# Shaping an antibody against acanthin-2

The target is the basic phospholipase A2 acanthin-2 from Acanthophis antarcticus: NLYQFGGMIQCANKGARSWLSYVNYGCYCGWGGSGTPVDELDRCCQIHDNCYGEAEKKRCGPKMTLYSWECANDVPVCNSKSACEGFVCDCDAAAAKCFAKAPYNKNNIGIGSKTRCQ

The starting binder is an antibody Fv: VH: QVQLVQSGAEVKKPGSSVKVSCKASGYTFARSAIEWVRQAPGQGLEWMGIILLGYNSIDYNQRFKGRVTITADESTSTAYMELSSLRSEDTAVYYCARGREGLWGIMVLWGQGTLVTVSS VL: DIVMTQTPLSLSVTPGQPASISCRSSQSLYLKKFGSQLHWYLQKPGQSPQLLIYEASKRASGVPDRFSGSGSGTDFTLKISRVEAEDVGVYYCMQSLQAPFTFGQGTKLEIK

Predicted structure:
């Protein structure tokens, strides 16, 4: 679920940046928007949005799905065995790792409603 | 019945620390968020920080510049907020609040408040 | 930080009459996935705050239908269709779009 995703984000970035930094960023983070992603971090969000879209097509509820995971040496690791839990967990773990590698540009906070994202 | 019960009022000297507890009773402590908000006498509300229970995910209002530490003990269903290097301006009622399940910032249940008075 | 501005700061209302409180944010609070990250709280005299409206327009459990919220983007309104004596207190808007979460200054509602 989204609380677990928040935990993975802070696992992968070693607590360097709060999960709240990623809920309103670029065209896709928190927006599920359109247009070309503005940077590498926004592309991570686009990929995550698409991954959640695939989960929804399988009738998995990705925001609410409770999976099993652990933080192993600053890497989020999925332990869930069911198809829905495993798929959603993999979406979130991949995004958390992607976020940790991407540069964060404060100028891209809060731009989701702008024409750049249309 | 779900409640958040906070520790009692405290009187502190400048330069000391205070640790306020917030104990959940009822079913909903696990997989929830606890947020901390303070209110100085006659003033508005000020958000201090949030912890996502069970995941050790914490965010702080940077206005407090490392003076605030939020923790939780799931075995006792208790969250804690510690504020160090107290100043007279920290005199306030301190509230804990539980977020709506699966979300944050929507504080659906509030503790009774803990008055902390900082005076010399 | 996102600045939240409430108007008026004080409101005196005859029982049975409507009341309206405005809240403006320094930037848009809308998230396509999560709606407007704007919430209203009431703090009655001597009590803890209580949630009234979340996501701009959704009433919290147990809140009477005379309370309604509206708005989007940066401009939001809380309306009370007919004020009752139990509505006395201070009303706060609050944003949860980005940390630190911030409150408006409060609007004190009194009965005249």
């Amino acid at each position: 679920n989204l609380y677990q995703f928040g935990g993975m984000i802070q696992c992968a970035n070693k607590g360097a940046r709060s999960w709240l930094s990623y809920v309103n960023y670029g065209c896709y983070c928190g927006w599920g928007g359109s247009g070309t992603p503005v940077d590498e971090l926004d592309r991570c969000c686009q990929i995550h949005d698409n991954c959640y879209g695939e989960a929804e097509k399988k009738r998995c509820g990705p925001k609410m799905t409770l999976y099993s995971w652990e933080c192993a040496n600053d890497v989020p690791v999925c332990n869930s065995k069911s198809a829905c839990e495993g798929f959603v967990c993999d979406c979130d773990a991949a995004a958390a790792k992607c976020f940790a590698k991407a540069p964060y540009n404060k100028n891209n906070i809060g731009i989701g409603s702008k024409t750049r994202c249309q | 019945q779900v409640q958040l019960v906070q520790s009692g009022a405290e009187v502190k000297k400048p330069g000391s620390s205070v640790k306020v507890s917030c104990k959940a009773s009822g079913y909903t402590f696990a997989r929830s968020a606890i947020e901390w908000v303070r209110q100085a006498p006659g003033q508005g509300l000020e958000w201090m920080g949030i912890i996502l229970l069970g995941y050790n995910s914490i965010d702080y209002n940077q206005r407090f510049k490392g003076r605030v530490t939020i923790t939780a003990d799931e075995s006792t269903s208790t969250a804690y907020m510690e504020l160090s290097s107290l100043r007279s301006e920290d005199t306030a009622v301190y509230y804990c609040a539980r977020g709506r399940e699966g979300l944050w910032g929507i504080m659906v249940l509030w503790g009774q408040g803990t008055l902390v008075t900082v005076s010399s | 930080d996102i600045v939240m501005t409430q108007t008026p700061l004080s409101l005196s209302v005859t029982p049975g009459q409507p009341a309206s409180i405005s809240c403006r944010s320094s930037q848009s609070l809308y998230l396509k996935k999560f709606g407007s990250q704007l919430h209203w709280y009431l703090q009655k005299p001597g009590q803890s705050p209580q949630l009234l409206i979340y996501e701009a327009s959704k009433r919290a459990s147990g809140v009477p239908d005379r309370f309604s919220g509206s708005g989007s983007g940066t401009d939001f309104t809380l309306k009370i269709s007919r004020v009752e004596a139990e509505d006395v207190g201070v009303y706060y808007c609050m944003q949860s779009l980005q940390a630190p979460f911030t409150f408006g200054q409060g609007t004190k509602l009194e009965i005249k």

Binder residues carry H: for the heavy chain or L: for the light chain, and target residues have no prefix. Numbering is sequential along each chain.

At the start, the heavy chain covers a helical patch around the target's Y3, W19 and L20. The light chain's CDR-L1 loop meets a target loop at G30 and W31 and reaches the acidic D49.

All structures and binding outcomes here are computed, not measured. Each round alters the incumbent, the best design so far.

## Round 1

Problem: The replacements are H:I58->A, H:W104->F and L:F34->Y. H:I58 grazes Q10 and W19, H:W104 rests against Y3, W19 and L20, and L:F34 contacts L2. Would this variant lose grip on the target?

Solution: Yes, its predicted grip probably loosens, so the start remains the incumbent. H:F104 keeps the same partners, H:A58 grazes only W19, and L:Y34 adds G30 and K63. Elsewhere, H:Y55 gives up packing against Y3 and Q4. No single replacement can be blamed.

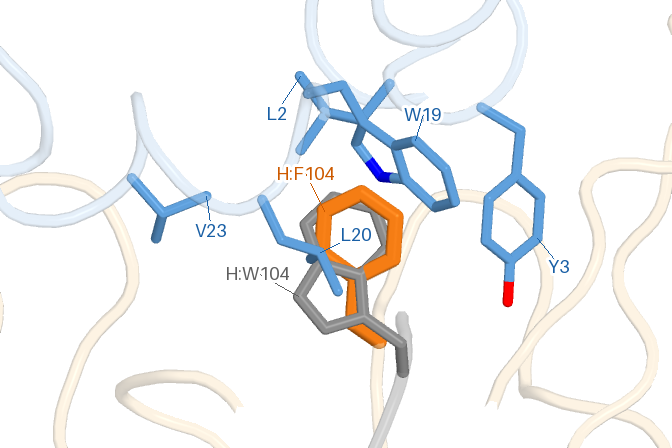
H:W104->F, with the old side chain gray, the new one orange, and target residues including Y3, W19 and L20 blue. Only one of the repeated predictions is pictured each time, with dashes for its possible hydrogen bonds; the description keeps to bonds found in a majority of the models.

## Round 2

Problem: Consider H:S57->F, H:G102->T and L:K33->F. H:S57 lies against Q10 and W19, and H:G102 brushes L2 and Y3. L:K33 contacts W31, shares a backbone hydrogen bond with G30 and forms a salt bridge with D49. How does this variant compare with the incumbent?

Solution: Its predicted affinity falls far short, and no reliable pose emerges. Enlarging two small residues may crowd the interface, and phenylalanine cannot form a salt bridge, but these effects cannot be separated.

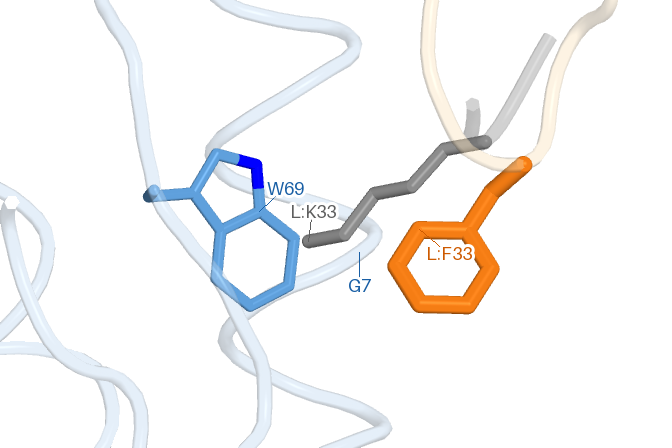
L:K33->F with target G7 and W69, the old binder overlaid on the new pose.

## Round 3

Problem: H:I58, in CDR-H2, makes only glancing contact with Q10 and W19. Is H:I58->A alone expected to increase affinity?

Solution: No, a large decrease is expected, and the binder has no dependable placement. Such faint contacts do not explain this, especially as the round 1 variant holds a pose with the same replacement.

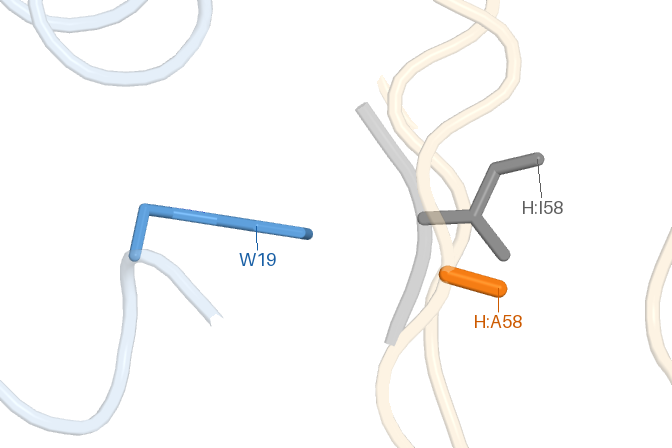
H:I58->A with target W19.

## Round 4

Problem: L:F34, in CDR-L1, leans on L2. Is L:F34->Y, which adds a hydroxyl, likely to make the binder stickier?

Solution: No, predicted binding is about unchanged, and the incumbent stays. The tyrosine meets V23 instead of L2, plausibly trading one hydrophobic contact for a similar one.

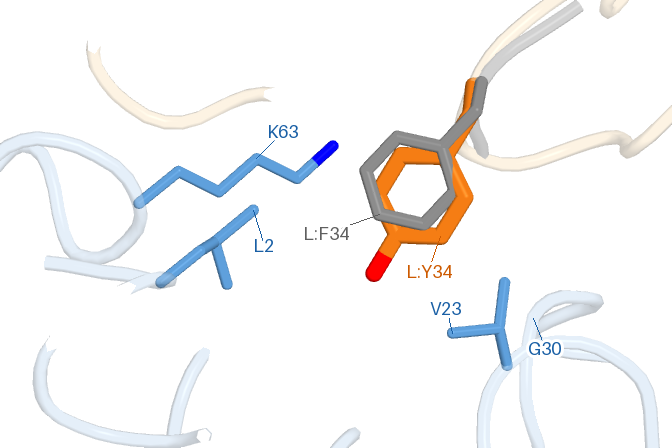
L:F34->Y with target L2, V23, G30 and K63.

## Round 5

Problem: L:K33 holds G30 and W31 while pairing its charge with D49. Is L:K33->P likely to gain or lose affinity?

Solution: A large loss is predicted, with no trustworthy pose. Proline lacks both the positive charge and a backbone NH, and its ring may bend CDR-L1 away from the target's loop.

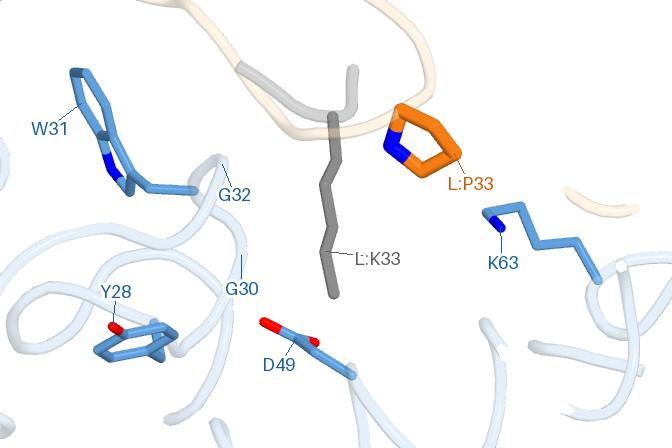
L:K33->P with target G30, W31, D49 and K63.

## Round 6

Problem: Take H:L53->P, H:W104->F and L:F34->Y. H:L53, in CDR-H2, has no steady target contact. H:W104 touches Y3, W19 and L20, and L:F34 touches L2. Would the binder's grip loosen?

Solution: No, its modelled grip tightens, and all three replacements enter the new incumbent. H:P53 packs against Y3, H:F104 keeps W19 and L20, and L:Y34 reaches L2, G30 and K63.

Y3 now hydrogen-bonds to the backbones of H:A30 and H:G54 instead of H:R100 and H:L103. Proline restricts its backbone and may shape CDR-H2 around Y3, although this round alone cannot assign credit.

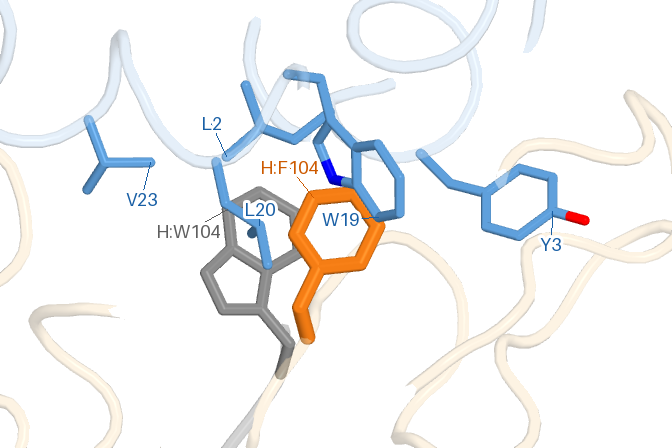
H:W104->F with target Y3, W19 and L20.

## Round 7

Problem: H:S32, in CDR-H1, just brushes Y3. How does the H:S32->I variant compare with the incumbent in affinity?

Solution: It is predicted to fall far short, and its pose is uncertain. A branched, hydrophobic side chain may not fit where the small, polar serine sits.

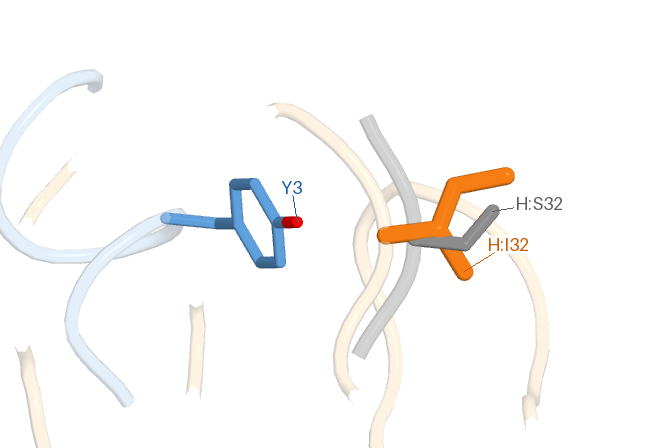
H:S32->I with target Y3, the old binder overlaid on the new pose.

## Round 8

Problem: This round combines H:L52->A, H:F104->W and L:K33->F. H:L52 contacts Y3, G6 and W19, and H:F104 contacts W19 and L20. L:K33 engages G30, W31, G32, D49 and K63. Is affinity expected to increase?

Solution: No, a large decrease is expected, without a reliable pose. Trimming the leucine's hydrophobic surface and removing the lysine's charge are both plausible causes, but neither is isolated.

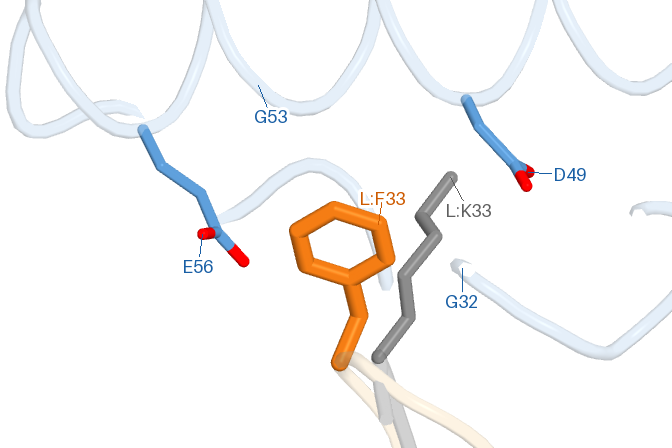
L:K33->F with target G32, D49 and E56, the old binder overlaid on the new pose.

## Round 9

Problem: Consider H:P53->L, H:F104->W and L:K33->F. H:P53 rests on Y3, H:F104 on W19 and L20, and L:K33 spans the G30 loop and D49. Is this combination likely to be stickier?

Solution: No, it is predicted to be less sticky. L:F33 lies against D49, Y52, G53 and E56, without the salt bridge or the G30 bond. H:L53 trades packing against Y3 for a backbone hydrogen bond, while H:W104 adds L2 and Y3. Together, the losses seem to outweigh the gains.

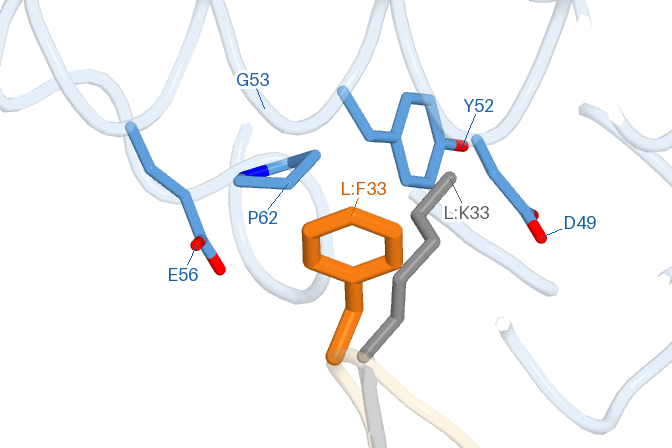
L:K33->F with target D49, Y52 and E56, the old binder overlaid on the new pose.

## Round 10

Problem: In the incumbent, H:I58 only grazes W19. After H:I58->A, does binding go down?

Solution: No, computed binding goes up, and the alanine is carried forward. It still grazes W19, while H:S57 loses its packing there, so the contacts do not explain the gain. The contrast with round 3 shows that a replacement's effect can depend on the surrounding sequence.

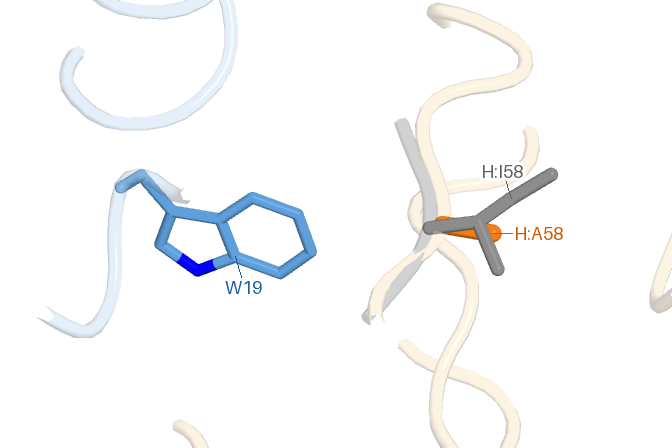
H:I58->A with target W19.

## Round 11

Problem: H:F104, in CDR-H3, now sits against Y3, W19 and L20. Would the H:F104->W variant lose grip?

Solution: No, its predicted grip tightens, and tryptophan returns to the incumbent. It keeps those partners and adds L2, which H:L103 also reaches. The larger indole ring probably covers this hydrophobic patch more fully.

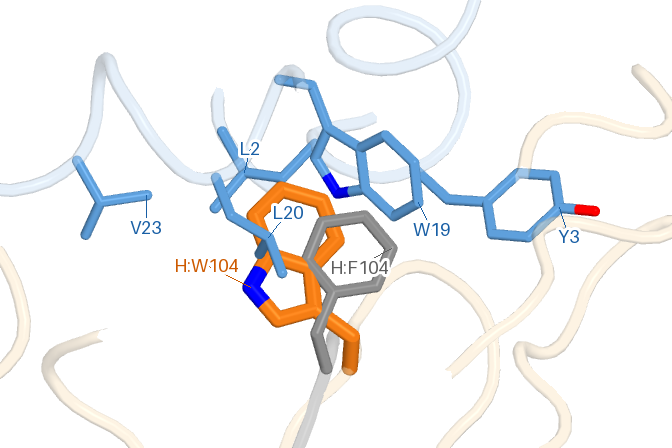
H:F104->W with target L2, Y3, W19 and L20.

## Round 12

Problem: H:P53 lies against Y3. How does the variant with H:P53->L alone compare with the incumbent?

Solution: Its modelled affinity falls short. The leucine finds no steady contact, and Y3 loses its packing with H:L52 and its hydrogen bonds to H:A30 and H:G54. This isolates proline's contribution and suggests that its compact, rigid ring suits Y3.

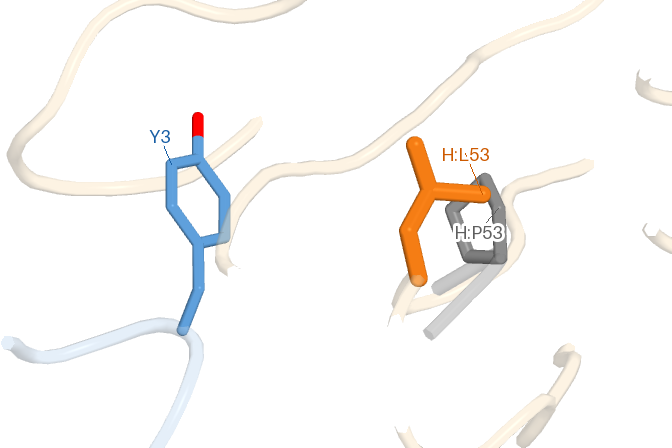
H:P53->L with target Y3.

## Round 13

Problem: H:G102, in CDR-H3, shares a backbone-to-backbone hydrogen bond with Y3. Is H:G102->F expected to increase affinity?

Solution: No, a decrease is expected. The bond survives and the ring contacts N1, Y3 and L66, but H:L52 loses G6, H:P53 loses Y3 and H:D59 loses W19. The added bulk may displace CDR-H2.

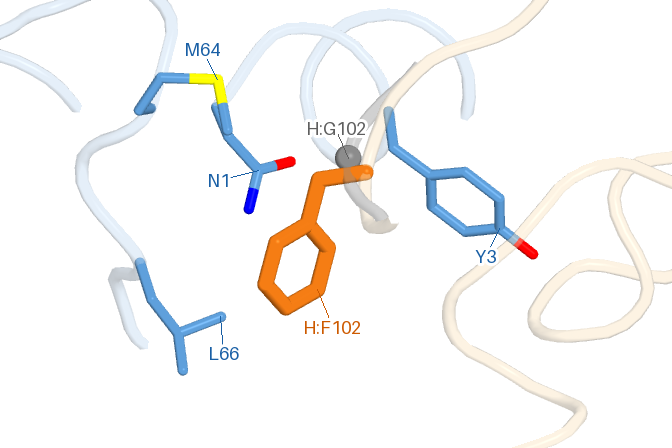
H:G102->F with target N1, Y3, M64 and L66.

## Round 14

Problem: H:P53->M puts a long, flexible side chain where proline meets Y3. Is it likely to make the binder stickier?

Solution: No, the prediction is less sticky. Methionine makes no lasting target contact, and the H:A30 and H:G54 bonds to Y3 disappear. Hydrophobicity alone apparently cannot substitute for proline's shape.

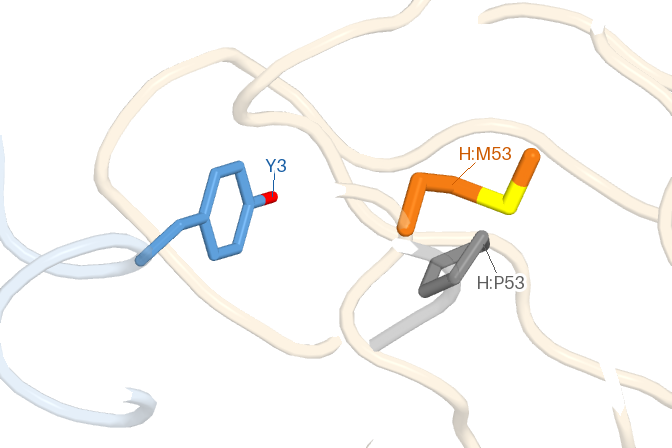
H:P53->M with target Y3.

## Round 15

Problem: H:P53->F exchanges the proline resting on Y3 for an aromatic residue. Is the variant likely to gain or lose affinity?

Solution: It is predicted to lose affinity, so proline stays. H:F53 hydrogen-bonds to Y3 through its backbone, while packing is lost between H:W104 and Y3 and between L:K33 and D49. Like leucine and methionine, phenylalanine does not reproduce proline's packing against Y3, which may explain the decline.

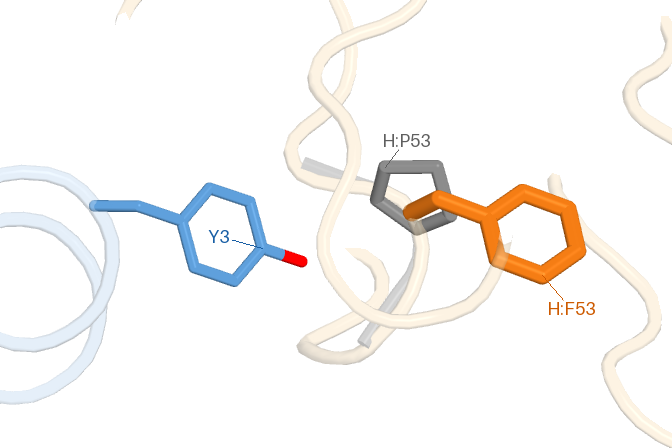
H:P53->F with target Y3.

## The resulting design

The best design is the incumbent from round 11: VH: QVQLVQSGAEVKKPGSSVKVSCKASGYTFARSAIEWVRQAPGQGLEWMGIILPGYNSADYNQRFKGRVTITADESTSTAYMELSSLRSEDTAVYYCARGREGLWGIMVLWGQGTLVTVSS VL: DIVMTQTPLSLSVTPGQPASISCRSSQSLYLKKYGSQLHWYLQKPGQSPQLLIYEASKRASGVPDRFSGSGSGTDFTLKISRVEAEDVGVYYCMQSLQAPFTFGQGTKLEIK

It differs from the start by H:L53->P, H:I58->A and L:F34->Y. Its predicted binding is far better, and its interface is modelled with confidence.

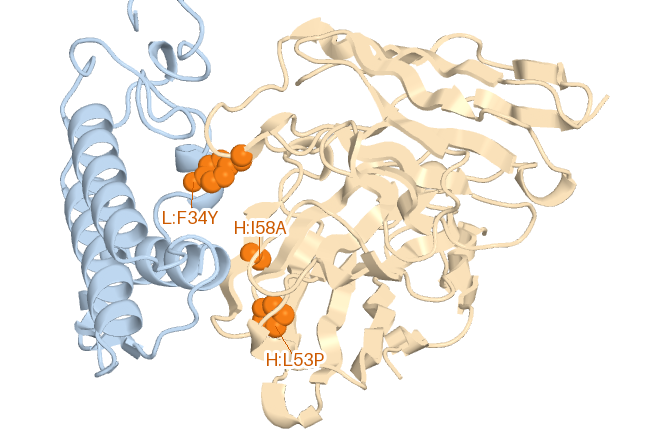
The final complex, with the target pale blue, the binder pale orange and the side chains that differ from the start as orange spheres.

## What this target wants

The predictions favor a heavy chain that fits closely around Y3 and covers L2, W19 and L20. That means proline at H:53 rather than leucine, methionine or phenylalanine, and tryptophan at H:104 rather than phenylalanine. H:L52 and H:Y55 add packing around Y3, and H:D59 hydrogen-bonds to S18, though none of these is tested alone.

On the light chain, the predictions favor lysine at L:33, whose backbone bonds to G30 while its charge pairs with D49. Every variant with proline or phenylalanine there fares worse. At L:34, tyrosine and phenylalanine perform similarly in the one direct comparison.

The predictions also favor keeping H:S32 and H:G102 small, since bulk at either position appears to disturb the fit near Y3. Alanine at H:58 is favored only in the later sequence, so it needs rechecking in any other design.